# Fitting a nanobody to an NTF2 family protein

A surface that mixes hydrophobic and charged side chains poses a chemical problem: a binder must cover the nonpolar parts without leaving charges cut off from both water and a partner. The target here, a nuclear transport factor 2 family protein from an unclassified Aureispira, presented such a mixture, with aromatic residues and methionines among lysines and acidic residues.

Target sequence: MNTKEFALKWIKSWNSHDLEDILNHYSEDIEITTPMIKLAGGINTGTLKGKTAVAAYWKKALEKIPDLHFELLEITESVHSIALYYKSVMNKKSIEVMFFNKEGKVNKVIAHYTS

Starting nanobody: QVQLVESGGGLVQAGGSLRLSCAASGRTSSLVVMGWFRQAQGKEREFVATILLSVGSTYYTNSVKGRFTISRDDATNTVYLQMNSLKPEDTAIYYCAADDDVFFLLYEFERIYDYWGQGTQVTVSS

A model of the two together, with the target as the first chain:
Amino acid sequence: MNTKEFALKWIKSWNSHDLEDILNHYSEDIEITTPMIKLAGGINTGTLKGKTAVAAYWKKALEKIPDLHFELLEITESVHSIALYYKSVMNKKSIEVMFFNKEGKVNKVIAHYTS
Amino acid sequence: QVQLVESGGGLVQAGGSLRLSCAASGRTSSLVVMGWFRQAQGKEREFVATILLSVGSTYYTNSVKGRFTISRDDATNTVYLQMNSLKPEDTAIYYCAADDDVFFLLYEFERIYDYWGQGTQVTVSS
């Protein structure tokens, strides 16, 4: 896999605000863990599971932030994962660790943000 | 479905203190974030402070850190803003804001908050 090509496409997808294009990077069994998520019902694991739940979450984010724009700063690699360091929303920077399945789709994410 | 009512505003001398209250009513059990914004005459509304209701974490804009404290009383569904060491530049209408449907936490962005109070005037004289 060309990790820089993936990262640039991922950034382009988000900056286009095209939800279908964004979701196409991810598997149906995607799990995303992030400090930005609160689940209803009093249990807060910080994890969304499945493309349907993730799609609903990102649809709301794009609607609330019509000027969302990410700027890639750095990419690092591991055996089956990458970490993207980028300028996110509200002047926050993110380190997003993404894990790939055999088909080259992202199936697990751990996101970190500057305070 | 949620109504927010601010109180506690008024006229105070520089160096003084005020405590603002925001009482929430309606479907308050679904709220996940509450905060304070302010708008000075002729300026854009700006973020002041917020509290994440699930975990109790608090966040402040830099100009109020160390002077303002946000807190909550879960029994009364009320959030407070204790404002100490007030300065003339703190003069503004203060608005309470809340949201119940946030999967992506952007507490400094006013556009993520669906519920807003009418505002309470704070005037700090020199």
């Amino acid at each position: 896999m060309n990790t820089k090509e993936f990262a640039l496409k991922w950034i382009k997808s988000w900056n286009s605000h095209d939800l279908e294009d964004i979701l196409n990077h991810y598997s149906e069994d995607i799990e995303i863990t992030t400090p930005m998520i609160k689940l209803a019902g009093g249990i807060n694991t910080g994890t969304l599971k499945g493309k349907t739940a993730v799609a609903a979450y990102w649809k709301k984010a794009l609607e609330k932030i019509p000027d969302l724009h990410f700027e890639l700063l750095e990419i690092t690699e591991s055996v089956h994962s990458i970490a993207l360091y980028y300028k996110s929303v509200m002047n926050k920077k993110s380190i997003e660790v993404m894990f790939f399945n055999k088909e080259g789709k992202v199936n697990k994410v751990i996101a970190h943000y500057t305070s | 479905q949620v109504q927010l009512v601010e109180s506690g505003g008024g006229l105070v001398q520089a160096g003084g203190s005020l405590r603002l209250s925001c009482a929430a009513s309606g479907r308050t059990s679904s709220l996940v974030v509450m905060g304070w914004f302010r708008q000075a005459q002729g300026k854009e509304r700006e973020f002041v402070a917020t509290i994440l209701l699930s975990v109790g974490s608090t966040y402040y804009t830099n100009s109020v850190k160390g002077r303002f404290t946000i807190s909550r009383d879960d029994a009364t569904n009320t959030v407070y803003l204790q404002m100490n060491s007030l300065k003339p530049e703190d003069t503004a209408i203060y608005y309470c804001a809340a949201d119940d449907d946030v999967f992506f936490l952007l507490y400094e962005f006013e556009r993520i908050y669906d519920y807003w109070g009418q505002g309470t005037q704070v005037t700090v004289s020199s």

All structures and binding outcomes described here were computed, and none was measured. Each trial mutated the parent, meaning the best design up to that point. Residues are numbered sequentially along each chain, not by an antibody convention.

## Trial 1: F104Q and L105Y

The starting nanobody had no reliably modelled position on the target, so its CDR3 residues F104 and L105 had no assignable partners. Replacing them with glutamine and tyrosine was predicted to make little difference. The placement remained uncertain, and the starting design stayed the parent.

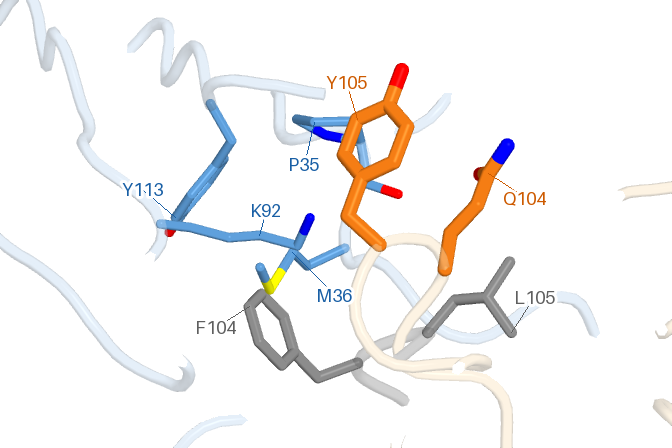
F104Q and L105Y near target P35, M36, K92 and Y113, with the old binder laid onto the new pose, old side chains gray, new ones orange and target residues blue. Only one of the repeated predictions is pictured each time, with dashes for its possible hydrogen bonds; the description keeps to bonds found in a majority of the models.

## Trial 2: L105G and I112L

In the same unplaced CDR3, L105 lost its side chain and I112 became leucine. The pair was predicted to strengthen binding greatly and was carried forward. G105 lay lightly against target M36, K92 and Y113, while L112 rested on target K64 and hydrogen-bonded to it through its own backbone. Glycine's flexibility or leucine's different branching may have let the loop settle, but their effects were not separated.

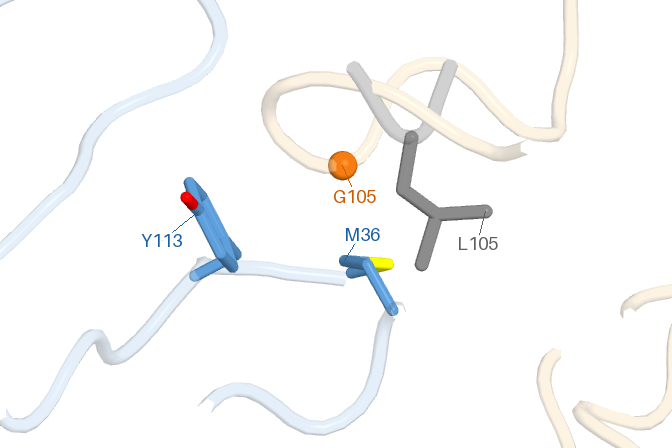
L105G near target M36 and Y113, with the old binder laid onto the new pose.

## Trial 3: S54H and G105E

S54 in CDR2 hydrogen-bonded to the backbone of target P35 and I37 and touched K38, while G105 grazed target M36, K92 and Y113. Introducing histidine and glutamate was computed to be unfavorable, and the parent was retained. H54 only brushed target L39 and A40, whereas E105 lay against target K92 and Y113 and hydrogen-bonded to T114. The nanobody shifted and lost other contacts, including the bond from its Y107 to target K92, which may have outweighed the gains.

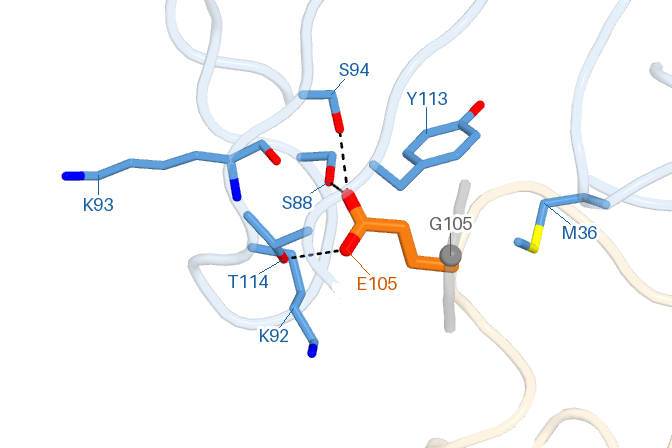
G105E beside target M36, K92, Y113 and T114.

## Trial 4: D101P

D101 in CDR3 formed a salt bridge with target K60. Proline in its place was expected to hurt and was not kept. The complex could no longer be modelled reliably. Proline both removes the charge and restricts the backbone, and either could have unsettled the loop.

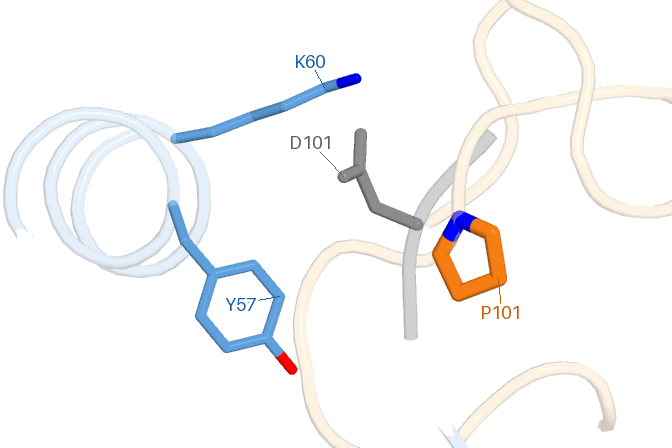
D101P with target Y57 and K60.

## Trial 5: L106V

L106 in CDR3, which lay against target V89 and K92, was shortened to valine. The mutation was predicted to be harmless but no improvement, so the parent stood. V106 kept both partners and added target M90, while binder F104 gained target A61, I65 and V89. These added contacts brought no evident benefit.

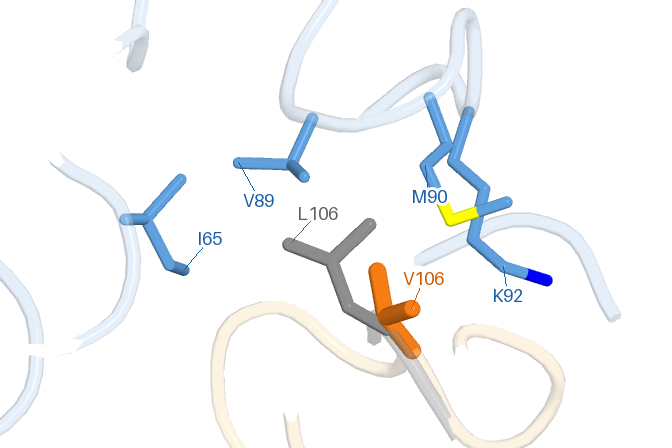
L106V among target I65, V89, M90 and K92.

## Trial 6: F109R

The ring of F109 in CDR3 rested on target M90. Arginine here was predicted to strengthen binding, and this design became the parent. R109 preserved the M90 contact and added a salt bridge to target D67. Arginine probably suited the spot because its long side chain could cover methionine while offering a positive charge to the neighboring carboxylate.

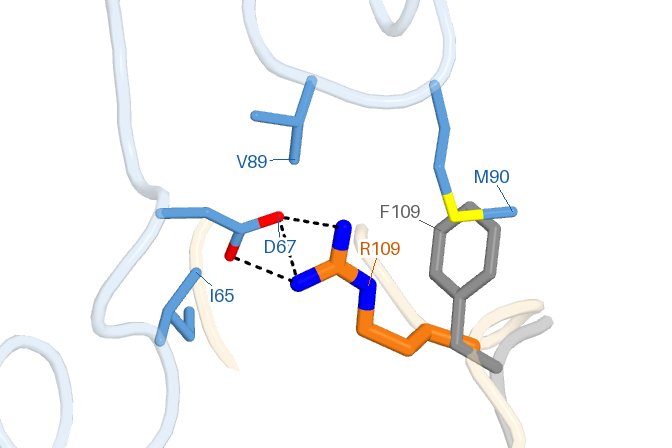
F109R near target I65, D67, V89 and M90.

## Trial 7: R109S

Serine next replaced R109, the partner of target D67 and M90. This was computed to be unfavorable, and arginine stayed. S109 still touched M90, but the salt bridge was gone, supporting the inference that the charge pair mattered. Binder F104 also lost contact with target Y113.

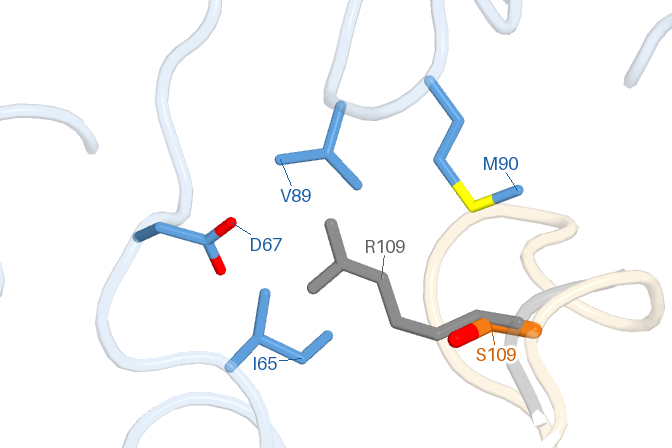
R109S near target I65, D67, V89 and M90.

## Trial 8: Y107I and D114Y

In CDR3, Y107 hydrogen-bonded to target K92, and D114 formed a salt bridge with target K64. Changing them to isoleucine and tyrosine was predicted to be very harmful, and both mutations were dropped. No dependable placement remained. Removing polar partners of the target's lysines was a plausible cause, though neither mutation could be blamed individually.

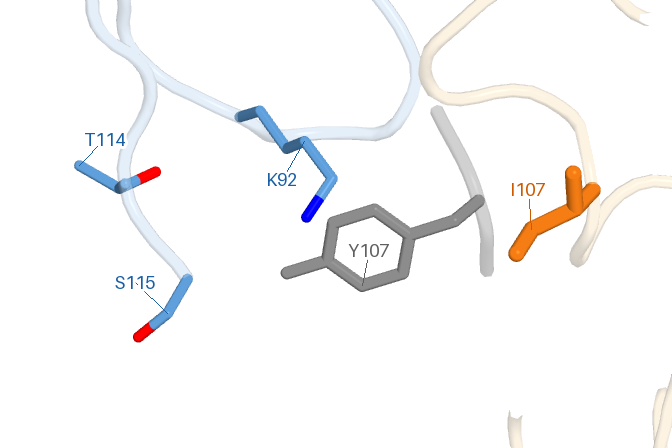
Y107I with target K92, T114 and S115.

## Trial 9: S54G

Binder S54, still bonded to the backbone of target P35 and I37 and touching K38, was reduced to glycine. The mutation was predicted to be helpful and entered the parent. G54 made only glancing contact with target I37 and K38, so the contacts did not explain the gain. Glycine may have allowed CDR2 a more comfortable backbone conformation.

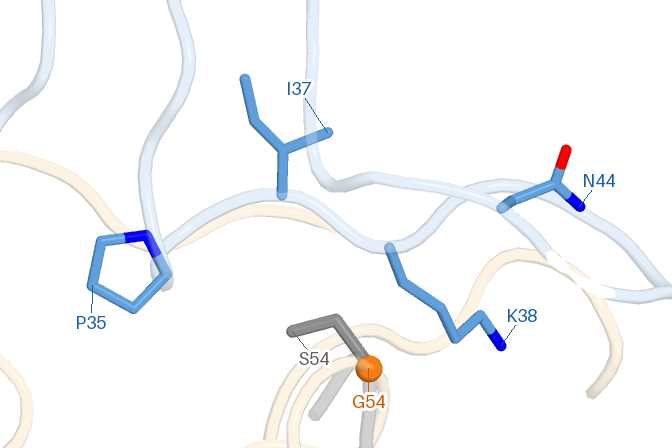
S54G beside target P35, I37, K38 and N44.

## Trial 10: V32A and L106V

V32 in CDR1 grazed target M36 and K38, while L106 now lay against target I65, V89, M90 and K92. Shortening both was computed to be favorable, giving a new parent. A32 settled against target I37, and V106 against target I65. Binder V102 gained a backbone-to-backbone hydrogen bond with target M36, although CDR1 lost backbone bonds to target K38. The neutral result of L106V in trial 5 hinted at a role for V32A, but that test had used a different parent.

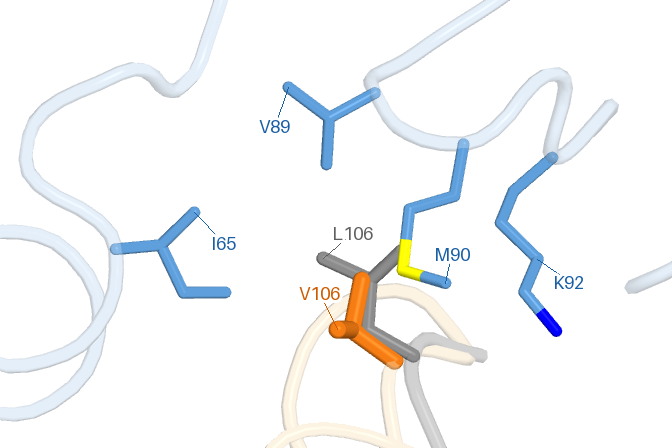
L106V with target I65, V89, M90 and K92.

## Trial 11: L52D

L52 in CDR2 made only light contact with target P35 and M36. Aspartate there was predicted to weaken binding sharply, so leucine remained. D52 found no stable partner, and binder A32, V55 and Y59 lost their respective contacts with target I37, P35 and S115. An unpaired charge beside nonpolar residues may have disturbed this whole side of the interface.

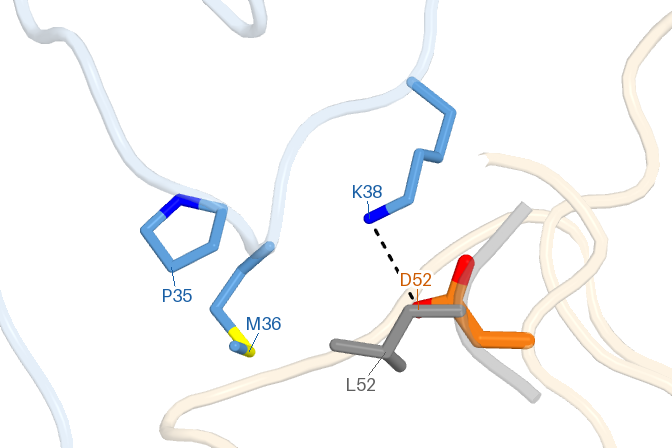
L52D near target P35, M36 and K38.

## Trial 12: G54N and R109V

Binder G54 brushed target K38 and N44, and R109 engaged target D67 and M90. Substituting asparagine and valine was expected to hurt considerably, and the parent was unchanged. N54 hydrogen-bonded to the backbone of target T34 and I37, while V109 kept the M90 contact without the salt bridge. Each mutation removed a residue previously favored on its own, so both may have contributed.

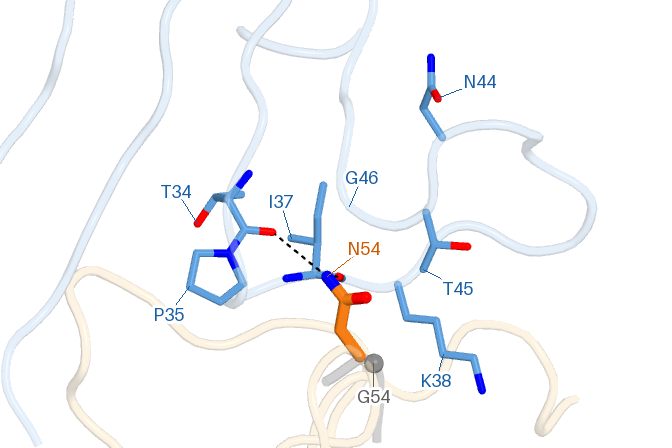
G54N among target T34, P35, I37, K38 and N44.

## Trial 13: L53K

Lysine replaced L53, a CDR2 residue in slight contact with target K38 and N44. The change was computed to be strongly unfavorable and was discarded. K53 lay against target L39, but binder A32, V55 and V106 parted from target I37, P35 and I65, respectively. Repulsion from target K38 could have prompted the rearrangement.

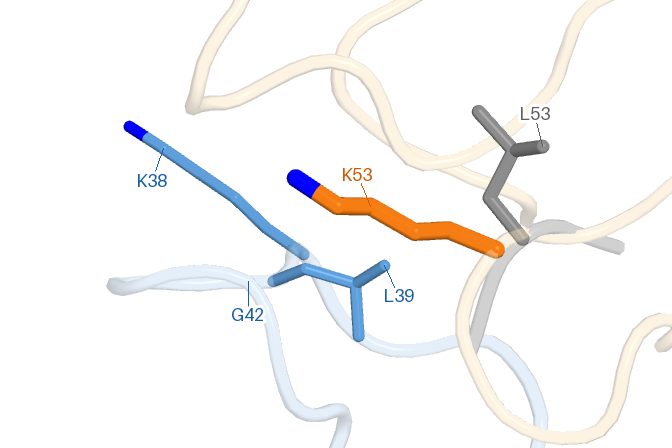
L53K beside target K38, L39 and G42.

## Trial 14: G54R and V102L

Binder G54 skimmed target K38 and N44. V102 in CDR3 rested on target M36, and its backbone hydrogen-bonded to that residue's backbone and to target Y57. Arginine and leucine at these positions were predicted to leave binding about the same and were not adopted. R54 reached target L39, A40 and G41, bonding to the A40 backbone. L102 touched target M36, L39 and A40 and kept the bond to Y57. New contacts apparently offset those lost, so a large residue at position 54 was tolerable in this combination.

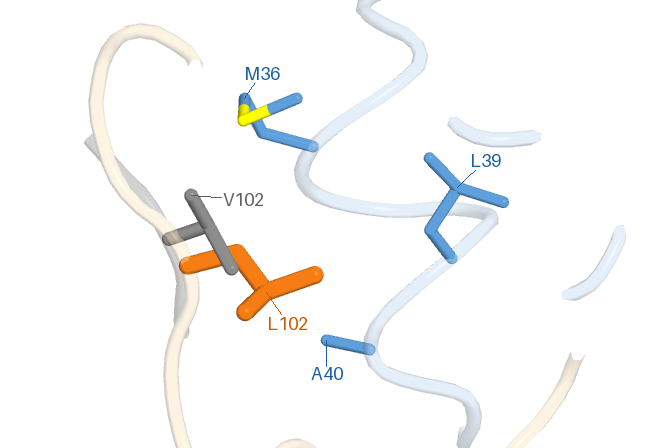
V102L with target M36, L39 and A40.

## Trial 15: G54Q and F104Y

Glutamine replaced G54, near target K38 and N44, and tyrosine replaced F104, whose ring nestled among target W14, A61, L68, F70 and Y113. Together they were predicted to weaken binding greatly, and neither was kept. Q54 touched target L39. Y104 stayed against target Y113 but otherwise moved to M36, S88 and K92, hydrogen-bonding with T114 and the K93 backbone. The hydrophobic pocket may have been a poor home for the added hydroxyl, although G54Q could have shared responsibility.

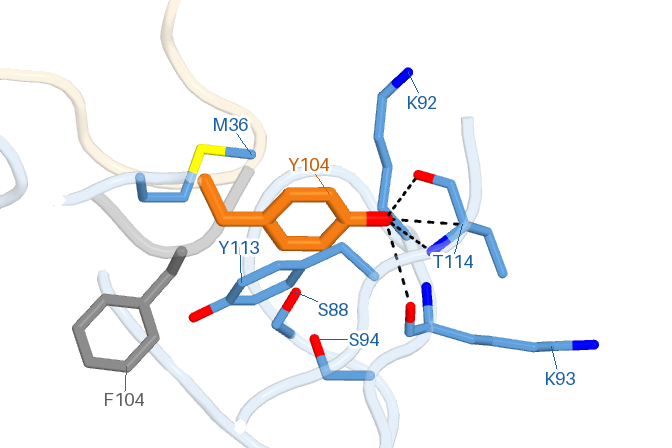
F104Y among target M36, S88, K92, K93, Y113 and T114.

## Trial 16: V102G

Binder V102 lay on target M36 and made backbone hydrogen bonds with M36 and Y57. Removing its side chain was predicted to be harmless, though without a gain the parent stayed. G102 preserved the hydrogen bonds, suggesting that the valine side chain itself contributed little.

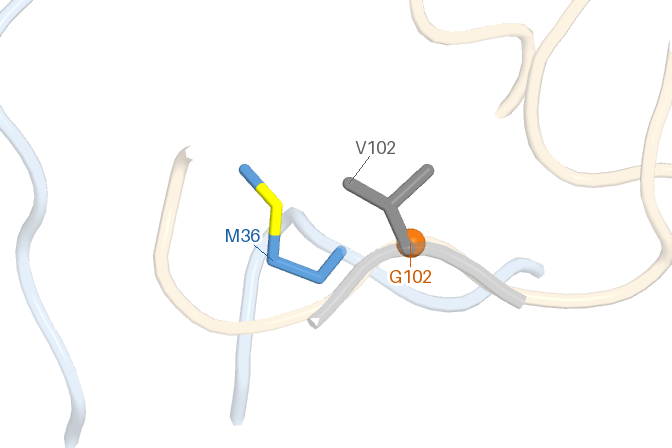
V102G beside target M36.

## Trial 17: R111Q

R111 in CDR3 hydrogen-bonded to the backbone of target E63 and K64 and leaned on P66. Glutamine was expected neither to help nor to hurt, and arginine was retained. Q111 had no lasting contact with the target. The arginine's interactions may only just have repaid the cost of immobilizing a flexible, well-hydrated side chain.

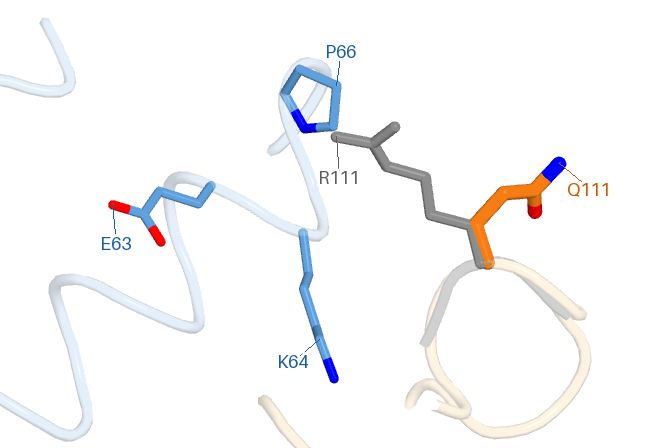
R111Q near target E63, K64 and P66.

## Trial 18: G105M and D114E

The backbone of binder G105 hydrogen-bonded to target K92, and D114 paired with target K64. Methionine and glutamate in their places were computed to be roughly neutral, leaving the parent in place. M105 kept the backbone bond and lay against target M36 and Y113, while E114 had no steady partner. Position 105 could thus accept a long side chain, whose packing may have compensated for the lost salt bridge.

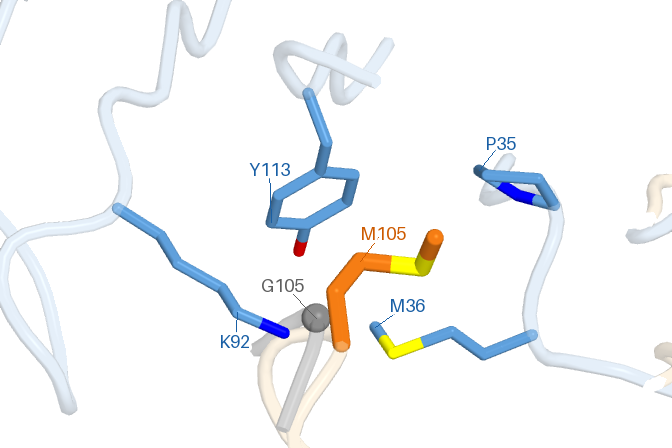
G105M with target P35, M36, K92 and Y113.

## The resulting design

The best design came from trial 10 and carried V32A, S54G, L105G, L106V, F109R and I112L. It was predicted to bind far more strongly than the starting nanobody, with a confidently modelled interface.

Final sequence: QVQLVESGGGLVQAGGSLRLSCAASGRTSSLAVMGWFRQAQGKEREFVATILLGVGSTYYTNSVKGRFTISRDDATNTVYLQMNSLKPEDTAIYYCAADDDVFFGVYERERLYDYWGQGTQVTVSS

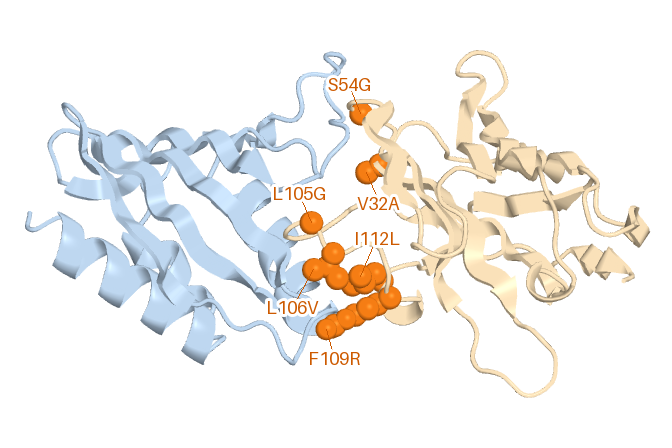
The whole final complex, with the target pale blue, the binder pale orange and side chains that differ from the start as orange spheres.

## What this target wants from a binder

The predictions favored an interface carried mainly by CDR3, with an aromatic center. Binder F104 occupied the pocket formed by target W14, A61, L68, F70 and Y113, while F103 lay against target Y57, K60 and A61. Neither ring was tested alone.

Around this center, the predictions favored complementary charges. The best-supported choice was arginine at binder position 109, reaching target D67 while covering M90. The target's lysines met acidic or polar binder residues: K60 paired with D101, K64 with D99 and D114, and K92 with E108 and Y107. Glycine was preferred to serine at binder position 54, and the pairs G105 with L112 and A32 with V106 were favorable. Binder positions 102 and 111 were more permissive.

The predictions argued against proline at binder position 101, losing the positive charge at 109, and the combinations Y107I with D114Y and G54Q with F104Y. They also favored keeping the CDR2 leucines at 52 and 53, where aspartate and lysine, respectively, were computed to be very costly even though the leucines themselves made little contact with the target.